Side-chain swaps in a nanobody against an SMI1/KNR4 family protein

The target was an SMI1/KNR4 family protein from Chryseobacterium. Its site was a surface of loops and helices, where many acidic side chains lay among polar and hydrophobic ones.

Target sequence: MENFVTDRKEFENYKSKIKKLFPDYISFEKNSFNNNFKYFIAFDFDYIFEEIFFEGTISFLNKIKNGKLFFYTIDPSPEDYFFIHFNKYSVFELETNKNYNDFNSIVYKDPGVNTADAIGINSNEISCFSHSDDWAIIGSREWEISIVGFISLEMKEKFLNSFGDNSDIFTSIEQQVNILDDMLNFDNELKADYNELTENYQDRE

Starting nanobody sequence: QVQLVESGGGLVQAEGSLRLSCLVSGDGFSSNGLGWYRQAPGKQREFVARIGSRGKAEYADSVRGRFTISKDNSKKTLYLQMGSLQPEDTAVYYCRLDSDVPYWGQGTQVTVSS

A model of the two together, with the target as the first chain:
Amino acid sequence: MENFVTDRKEFENYKSKIKKLFPDYISFEKNSFNNNFKYFIAFDFDYIFEEIFFEGTISFLNKIKNGKLFFYTIDPSPEDYFFIHFNKYSVFELETNKNYNDFNSIVYKDPGVNTADAIGINSNEISCFSHSDDWAIIGSREWEISIVGFISLEMKEKFLNSFGDNSDIFTSIEQQVNILDDMLNFDNELKADYNELTENYQDRE
Amino acid sequence: QVQLVESGGGLVQAEGSLRLSCLVSGDGFSSNGLGWYRQAPGKQREFVARIGSRGKAEYADSVRGRFTISKDNSKKTLYLQMGSLQPEDTAVYYCRLDSDVPYWGQGTQVTVSS
Repeated sequence: MENFVTDRKEFENYKSKIKKLFPDYISFEKNSFNNNFKYFIAFDFDYIFEEIFFEGTISFLNKIKNGKLFFYTIDPSPEDYFFIHFNKYSVFELETNKNYNDFNSIVYKDPGVNTADAIGINSNEISCFSHSDDWAIIGSREWEISIVGFISLEMKEKFLNSFGDNSDIFTSIEQQVNILDDMLNFDNELKADYNELTENYQDRE
Repeated sequence: QVQLVESGGGLVQAEGSLRLSCLVSGDGFSSNGLGWYRQAPGKQREFVARIGSRGKAEYADSVRGRFTISKDNSKKTLYLQMGSLQPEDTAVYYCRLDSDVPYWGQGTQVTVSS
């Protein structure tokens, strides 16, 4: 059974959802979450493929009665790269009754023959979402940050509570940037870049 | 058009060193991540090392501590310094530009004899 979307009409529905969540997407640091999103938290991009993130997110989705988790690779392009090379789109869904081994096998599956284009290896920008319009994730390998957006404090609290003790992987954007600066010793150019990102992802009134 | 041309491969004895180069022509060298991948005969192509546009390096566990990825933006050249080479490192090595539409080089052969 093919796990990635192959049907053009189905892909267009996912693409339409992305445009609804992130209208006028330009770049990761510019915060393209639609105007309904008011609250933002961050985590290390690397967690997006990890069991801790998977388990907490599934728990959250079950709590809000949303039965599917969607992964949409923004970069590399699902149309201009993934489809051209593999005749399928770098988009998949997973029902919340699936386990981490099911997720992991999809994320690290080579989409072709003798390529290194598995989602977990090769994705630079990814969105995660459900049928709900009340939360969404966009993550960037280049920025090493993923952002969770929420339309309400209630939704943010439900999300965080679903992670239990593991909720400490989530921080404010500023805290996550400070962690990266401590690790990488940013020069002035990087400090300015990440300051722009931090300013753009402030909670909205 | 973006083109990637690998060079520096060859035959080397075990425990030896080799430096691979990847010259990138066209746009996107400085603004994108770059990586090295390898493919041994009969095996799948595997990740070796990646360097982000901001300079952070990442390595596969099998090469960590032995290989060093670097780049020179002015020369538009990606490097892989390979040390303590073993026969298991024998493969065709490919460079890759991590753009919205990624580009691959044609590869350079590295052969490590015992």

Nothing was measured in a lab: every structure and every effect came from computational prediction. Residues are numbered sequentially along each chain, not by an antibody scheme. Each mutant was made from, and compared with, the best design so far, called the incumbent.

The first swap, S99K, changed a CDR3 serine that only grazed the target's Asp75, Pro76 and Asn124. Predicted affinity fell. The mutant could not be placed reliably, so no contacts explained why a positive charge fared poorly near an aspartate.

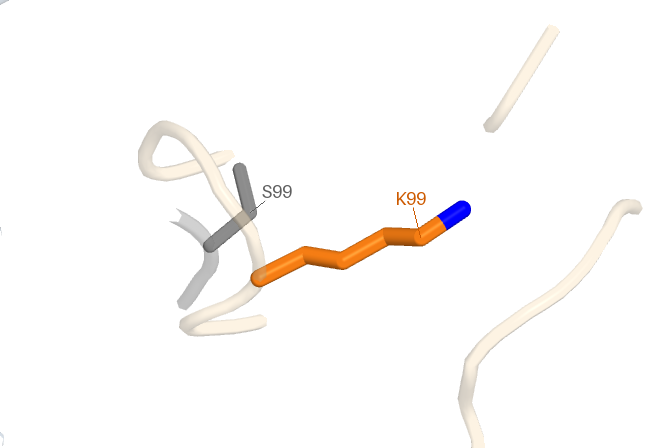
S99K, with no target residue near enough to draw; close-ups show old side chains gray, new ones orange and target residues blue. Only one of the repeated predictions is pictured each time, with dashes for its possible hydrogen bonds; only those that persist from model to model count as bonds in the text.

G33S added a side chain to a CDR1 glycine whose backbone hydrogen-bonded to the target's Glu142. This mutant was predicted to bind far worse. Its binding position was uncertain, but serine may have crowded that close approach or disfavored a backbone shape open to glycine.

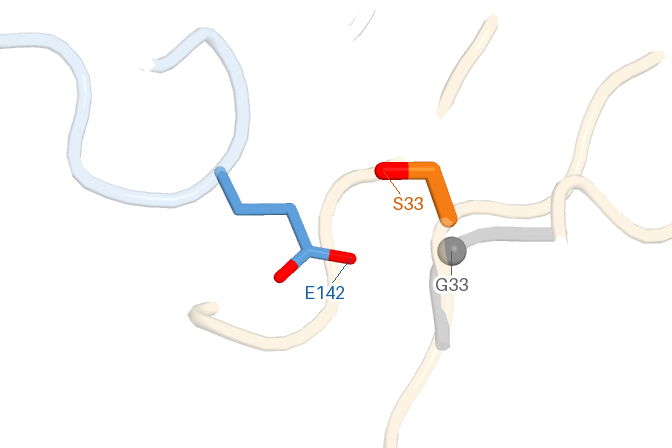
G33S beside the target's Glu142.

S99R/P102E changed the lightly engaged Ser99 along with Pro102, which rested against the target's Pro76 and Tyr81. Predicted affinity dropped steeply, and no dependable complex emerged. Arginine's bulk, or a charge replacing proline's nonpolar ring, could have been responsible.

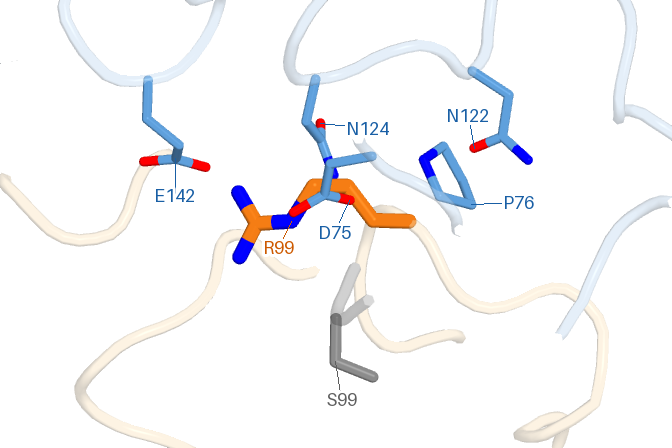
S99R, overlaid on the incumbent's pose, with the target's Asp75, Pro76, Asn122, Asn124 and Glu142.

D100N replaced a CDR3 aspartate that hydrogen-bonded to the backbone of the target's Ser77 and lay near its Asp75 and Asp80. Predicted affinity rose, making this the incumbent. Asn100 kept the backbone-to-backbone bond with Ser77, packed against it and added a hydrogen bond to the target's Ile74 backbone. An amide of similar size probably relieved charge repulsion while preserving the fit.

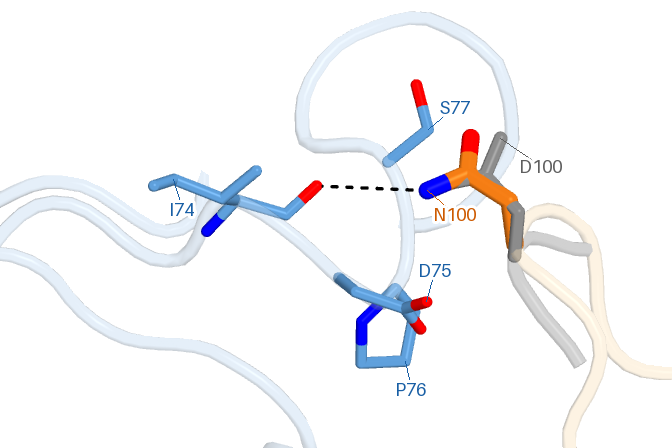
D100N with the target's Ile74, Asp75, Pro76 and Ser77.

With Asn100 carried forward, S53L/D98E altered two loops. In CDR2, Ser53 bonded to the target's Glu142 through both backbone and side chain; in CDR3, Asp98 made a backbone hydrogen bond to the target's Asn124. The pair was predicted to bind much worse, with no trustworthy placement. Losing serine's hydroxyl may have contributed, though neither swap was tested alone.

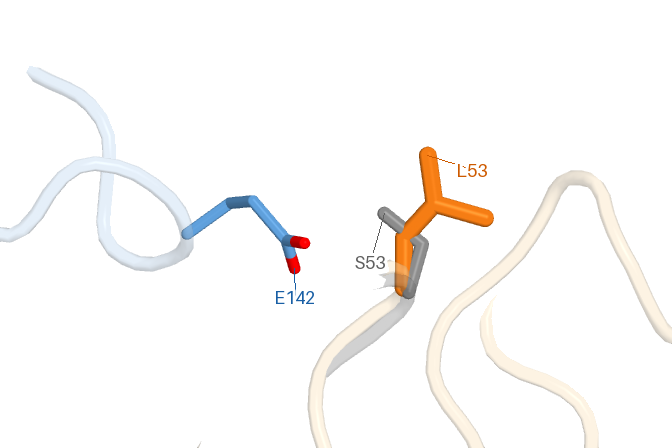
S53L, overlaid on the incumbent's pose, with the target's Glu142.

S53K/V101L changed the same serine, partner to the target's Glu142, together with Val101, which lay against the target's Asp80. Predicted affinity fell sharply. Without a credible model of the complex, the cause remained unclear.

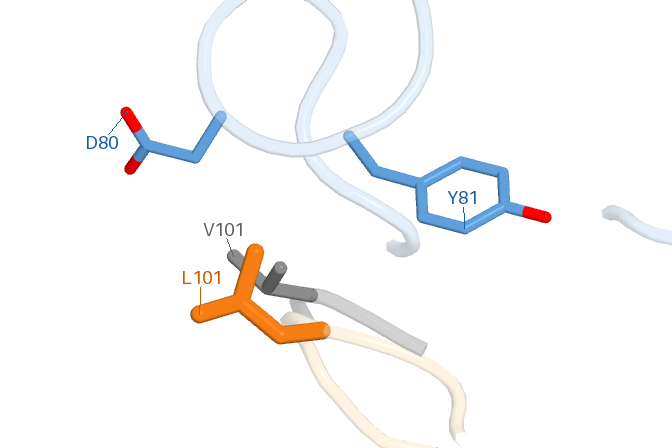
V101L with the target's Asp80 and Tyr81.

P102L put leucine in place of the proline nestled against the target's Pro76 and Tyr81. A large fall in predicted affinity followed, and the binding geometry was unresolved. Since leucine is also nonpolar, proline's compact ring or its restraint on the backbone probably mattered.

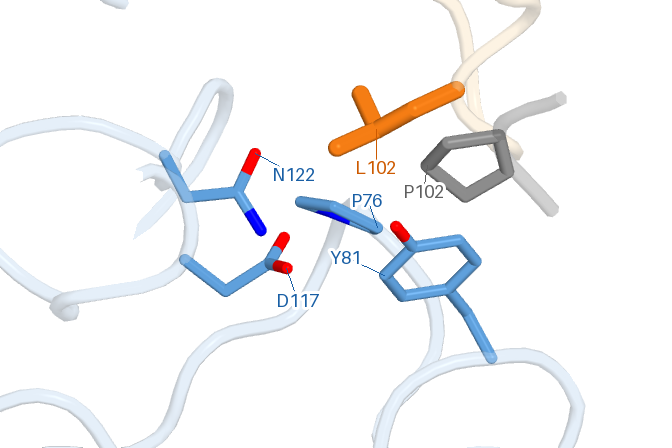
P102L with the target's Pro76, Tyr81, Asp117 and Asn122.

G52F/N100E replaced a CDR2 glycine that just brushed the target's Glu142, and the asparagine bonded to its Ile74 and Ser77. The mutant was predicted to bind worse. Phe52 packed against the target's Arg141 and Glu142, while the binder's Arg50 lost its packing on Arg141 and its Glu58 neared the target's like-charged Asp46. Glu100 lost the Ile74 bond. Returning a negative charge to that acidic loop was a likely cost, though phenylalanine may have shared the blame.

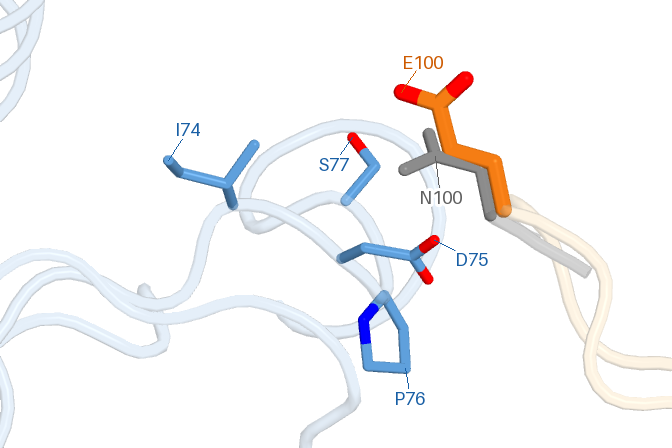
N100E with the target's Ile74, Asp75, Pro76 and Ser77.

G52S/R96Y changed that glycine along with Arg96, which formed a salt bridge with the target's Asp117 and leaned on its Asn122. Predicted affinity plunged, and the nanobody had no well-defined position. Tyrosine cannot supply a salt bridge, a plausible cause that could not be separated from serine's effect.

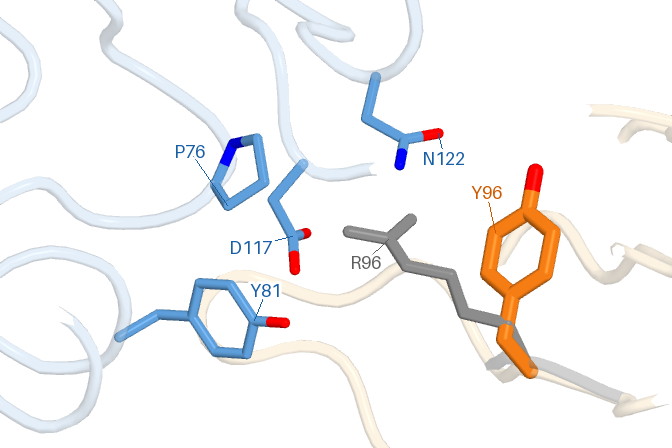
R96Y, overlaid on the incumbent's pose, with the target's Pro76, Tyr81, Asp117 and Asn122.

G52L/D98N again replaced the glycine beside the target's Glu142, this time with the aspartate whose backbone bonded to its Asn124. The mutant was predicted to bind better and became the incumbent. Leu52 packed across the target's Arg141, Glu142 and Glu144, and Asn98 kept the backbone bond. The binder's Gly33 regained its starting hydrogen bond to Glu142, while its Arg54 lost a salt bridge to that residue. Leucine may have filled space along the carbon stems of those charged side chains, and removing another negative charge may also have helped.

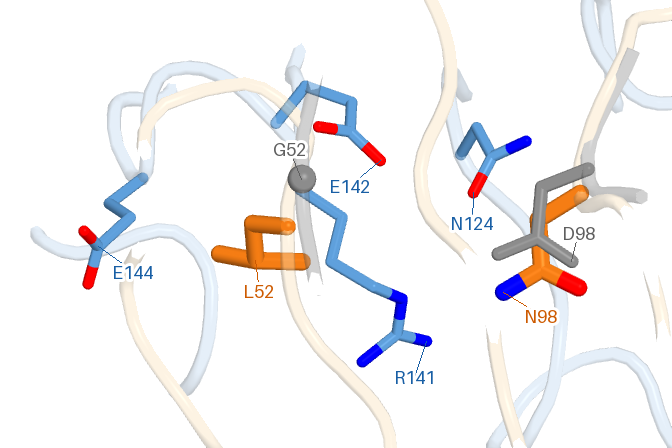
G52L/D98N with the target's Asn124, Arg141, Glu142 and Glu144.

Built on that design, L52E/S53A changed the newly packed leucine and the serine bonded to the target's Glu142. Predicted affinity fell a long way. Glu52 packed only against the target's Arg141 and sat near the negative Glu142, while Ala53 kept just the backbone bond. Repulsion, reduced packing and the missing hydroxyl were all plausible costs.

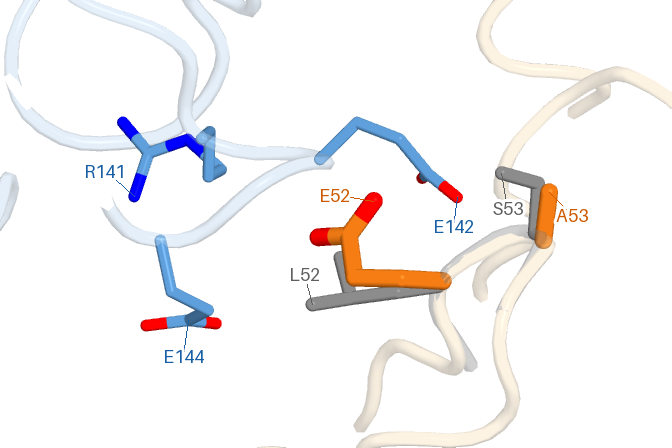
L52E/S53A with the target's Arg141, Glu142 and Glu144.

R50K/R54K exchanged two CDR2 arginines. Arg50 hydrogen-bonded to the target's Ile121 backbone and Asn122, and packed against its Arg141 despite their like charges. Arg54 lay on the target's Trp143, Leu190 and Tyr194. The prediction was for far worse binding. Lys50 lost the Asn122 bond and Arg141 packing, while Lys54 gave up Tyr194 and gained a salt bridge to the target's Asp193. Keeping the charge was apparently no substitute for arginine's broad, flat end at one or both positions.

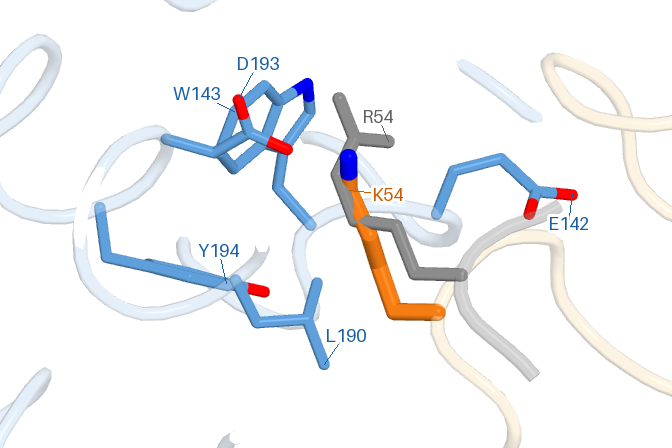
R54K with the target's Glu142, Trp143, Leu190, Asp193 and Tyr194.

S53K/V101M revisited the serine on the target's Glu142 and the valine on its Asp80. Predicted affinity was essentially unchanged, and the incumbent stayed. Lys53 kept the backbone bond and traded the side-chain bond for packing on Glu142, while Met101 still touched Asp80. Lysine was therefore tolerable here, suggesting that the S53K/V101L loss came from Leu101, although the incumbent had also changed in between.

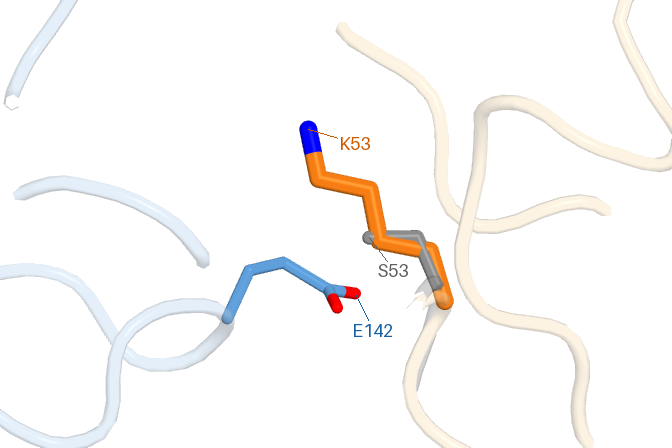
S53K beside the target's Glu142.

L52V/N98L shortened the leucine lying across the target's Arg141, Glu142 and Glu144, and replaced the asparagine bonded to its Asn124. Predicted affinity dropped greatly. Both new residues kept those contacts, which left the loss locally unexplained. Elsewhere, alongside some gains, the binder's Arg96 lost its packing on the target's Asn122, and its Trp104 lost a hydrogen bond to the target's Tyr81, suggesting a wider shift.

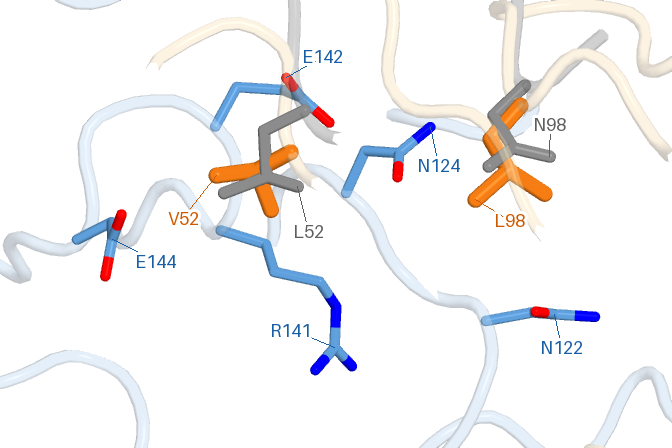
L52V/N98L with the target's Asn122, Asn124, Arg141, Glu142 and Glu144.

R50K changed only the arginine that reached the target's Ile121, Asn122 and Arg141. On its own, this swap was predicted to make binding far worse. Lys50 held the Ile121 backbone bond and stayed near the positive Arg141, but no longer packed against it or bonded to Asn122. The binder's Arg45 and Lys56 also lost packing on the target's Ala116 and Leu184, respectively. Arginine's guanidinium group can donate hydrogen bonds in several directions while offering a flat face, which probably suited this spot.

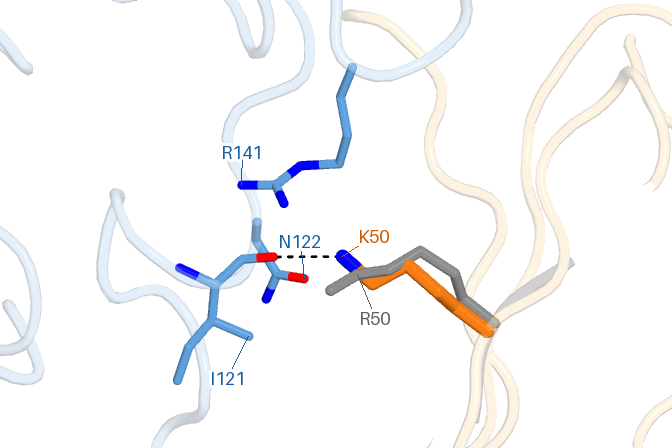
R50K with the target's Ile121, Asn122 and Arg141.

L52W/V101H put aromatic rings in place of the leucine on the target's Arg141, Glu142 and Glu144 and the valine on its Asp80. Predicted affinity fell heavily, with no convincing arrangement of the two proteins. Tryptophan may have been too large, but histidine could not be cleared.

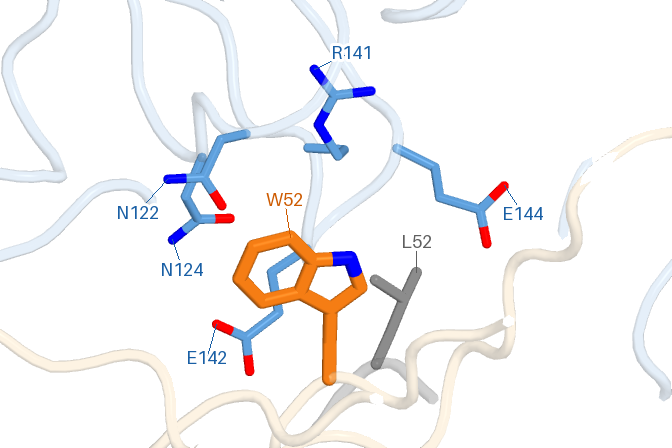
L52W with the target's Asn122, Asn124, Arg141, Glu142 and Glu144.

The best design overall carried G52L/D98N/D100N. It was predicted to bind far better than the starting nanobody, with moderate confidence in its modelled interface.

Final sequence: QVQLVESGGGLVQAEGSLRLSCLVSGDGFSSNGLGWYRQAPGKQREFVARILSRGKAEYADSVRGRFTISKDNSKKTLYLQMGSLQPEDTAVYYCRLNSNVPYWGQGTQVTVSS

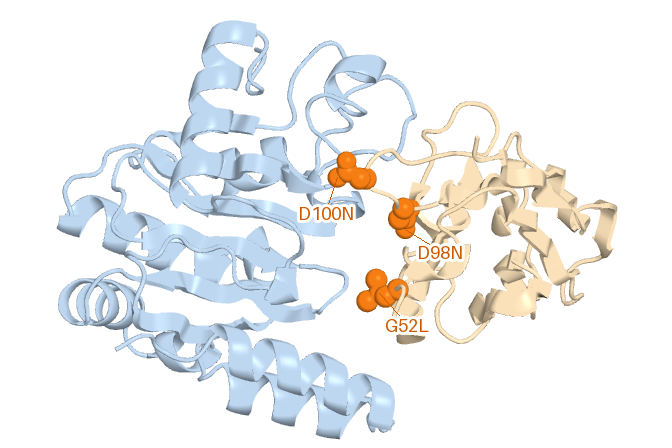
The whole final complex, with the target pale blue, the binder pale orange and the side chains changed by G52L/D98N/D100N as orange spheres.

For this target, the predictions favored a CDR3 with less negative charge. The clearest case was neutral Asn100 facing the target's acidic loop around Asp75 and Asp80. Asn98 and a medium-sized hydrophobic Leu52, the latter spanning the target's Arg141, Glu142 and Glu144, were favored as a pair.

Single swaps also argued for keeping the binder's Arg50 for hydrogen bonding and packing, Gly33 against the target's Glu142, Pro102 against its Pro76 and Tyr81, and a small serine at binder position 99. Paired swaps gave weaker support for Arg96 opposite the target's Asp117 and Arg54 on the hydrophobic patch around its Trp143. Binder positions 53 and 101 accepted serine with valine, or lysine with methionine.

The predictions disfavored lysine at binder position 50 and long positive side chains at 99. On evidence from pairs alone, they also disfavored glutamate or aromatic rings at 52 and a return to negative charge at 100. Acidic as the site was, adding positive charge never raised predicted affinity; the gains came with neutral amides and closer packing.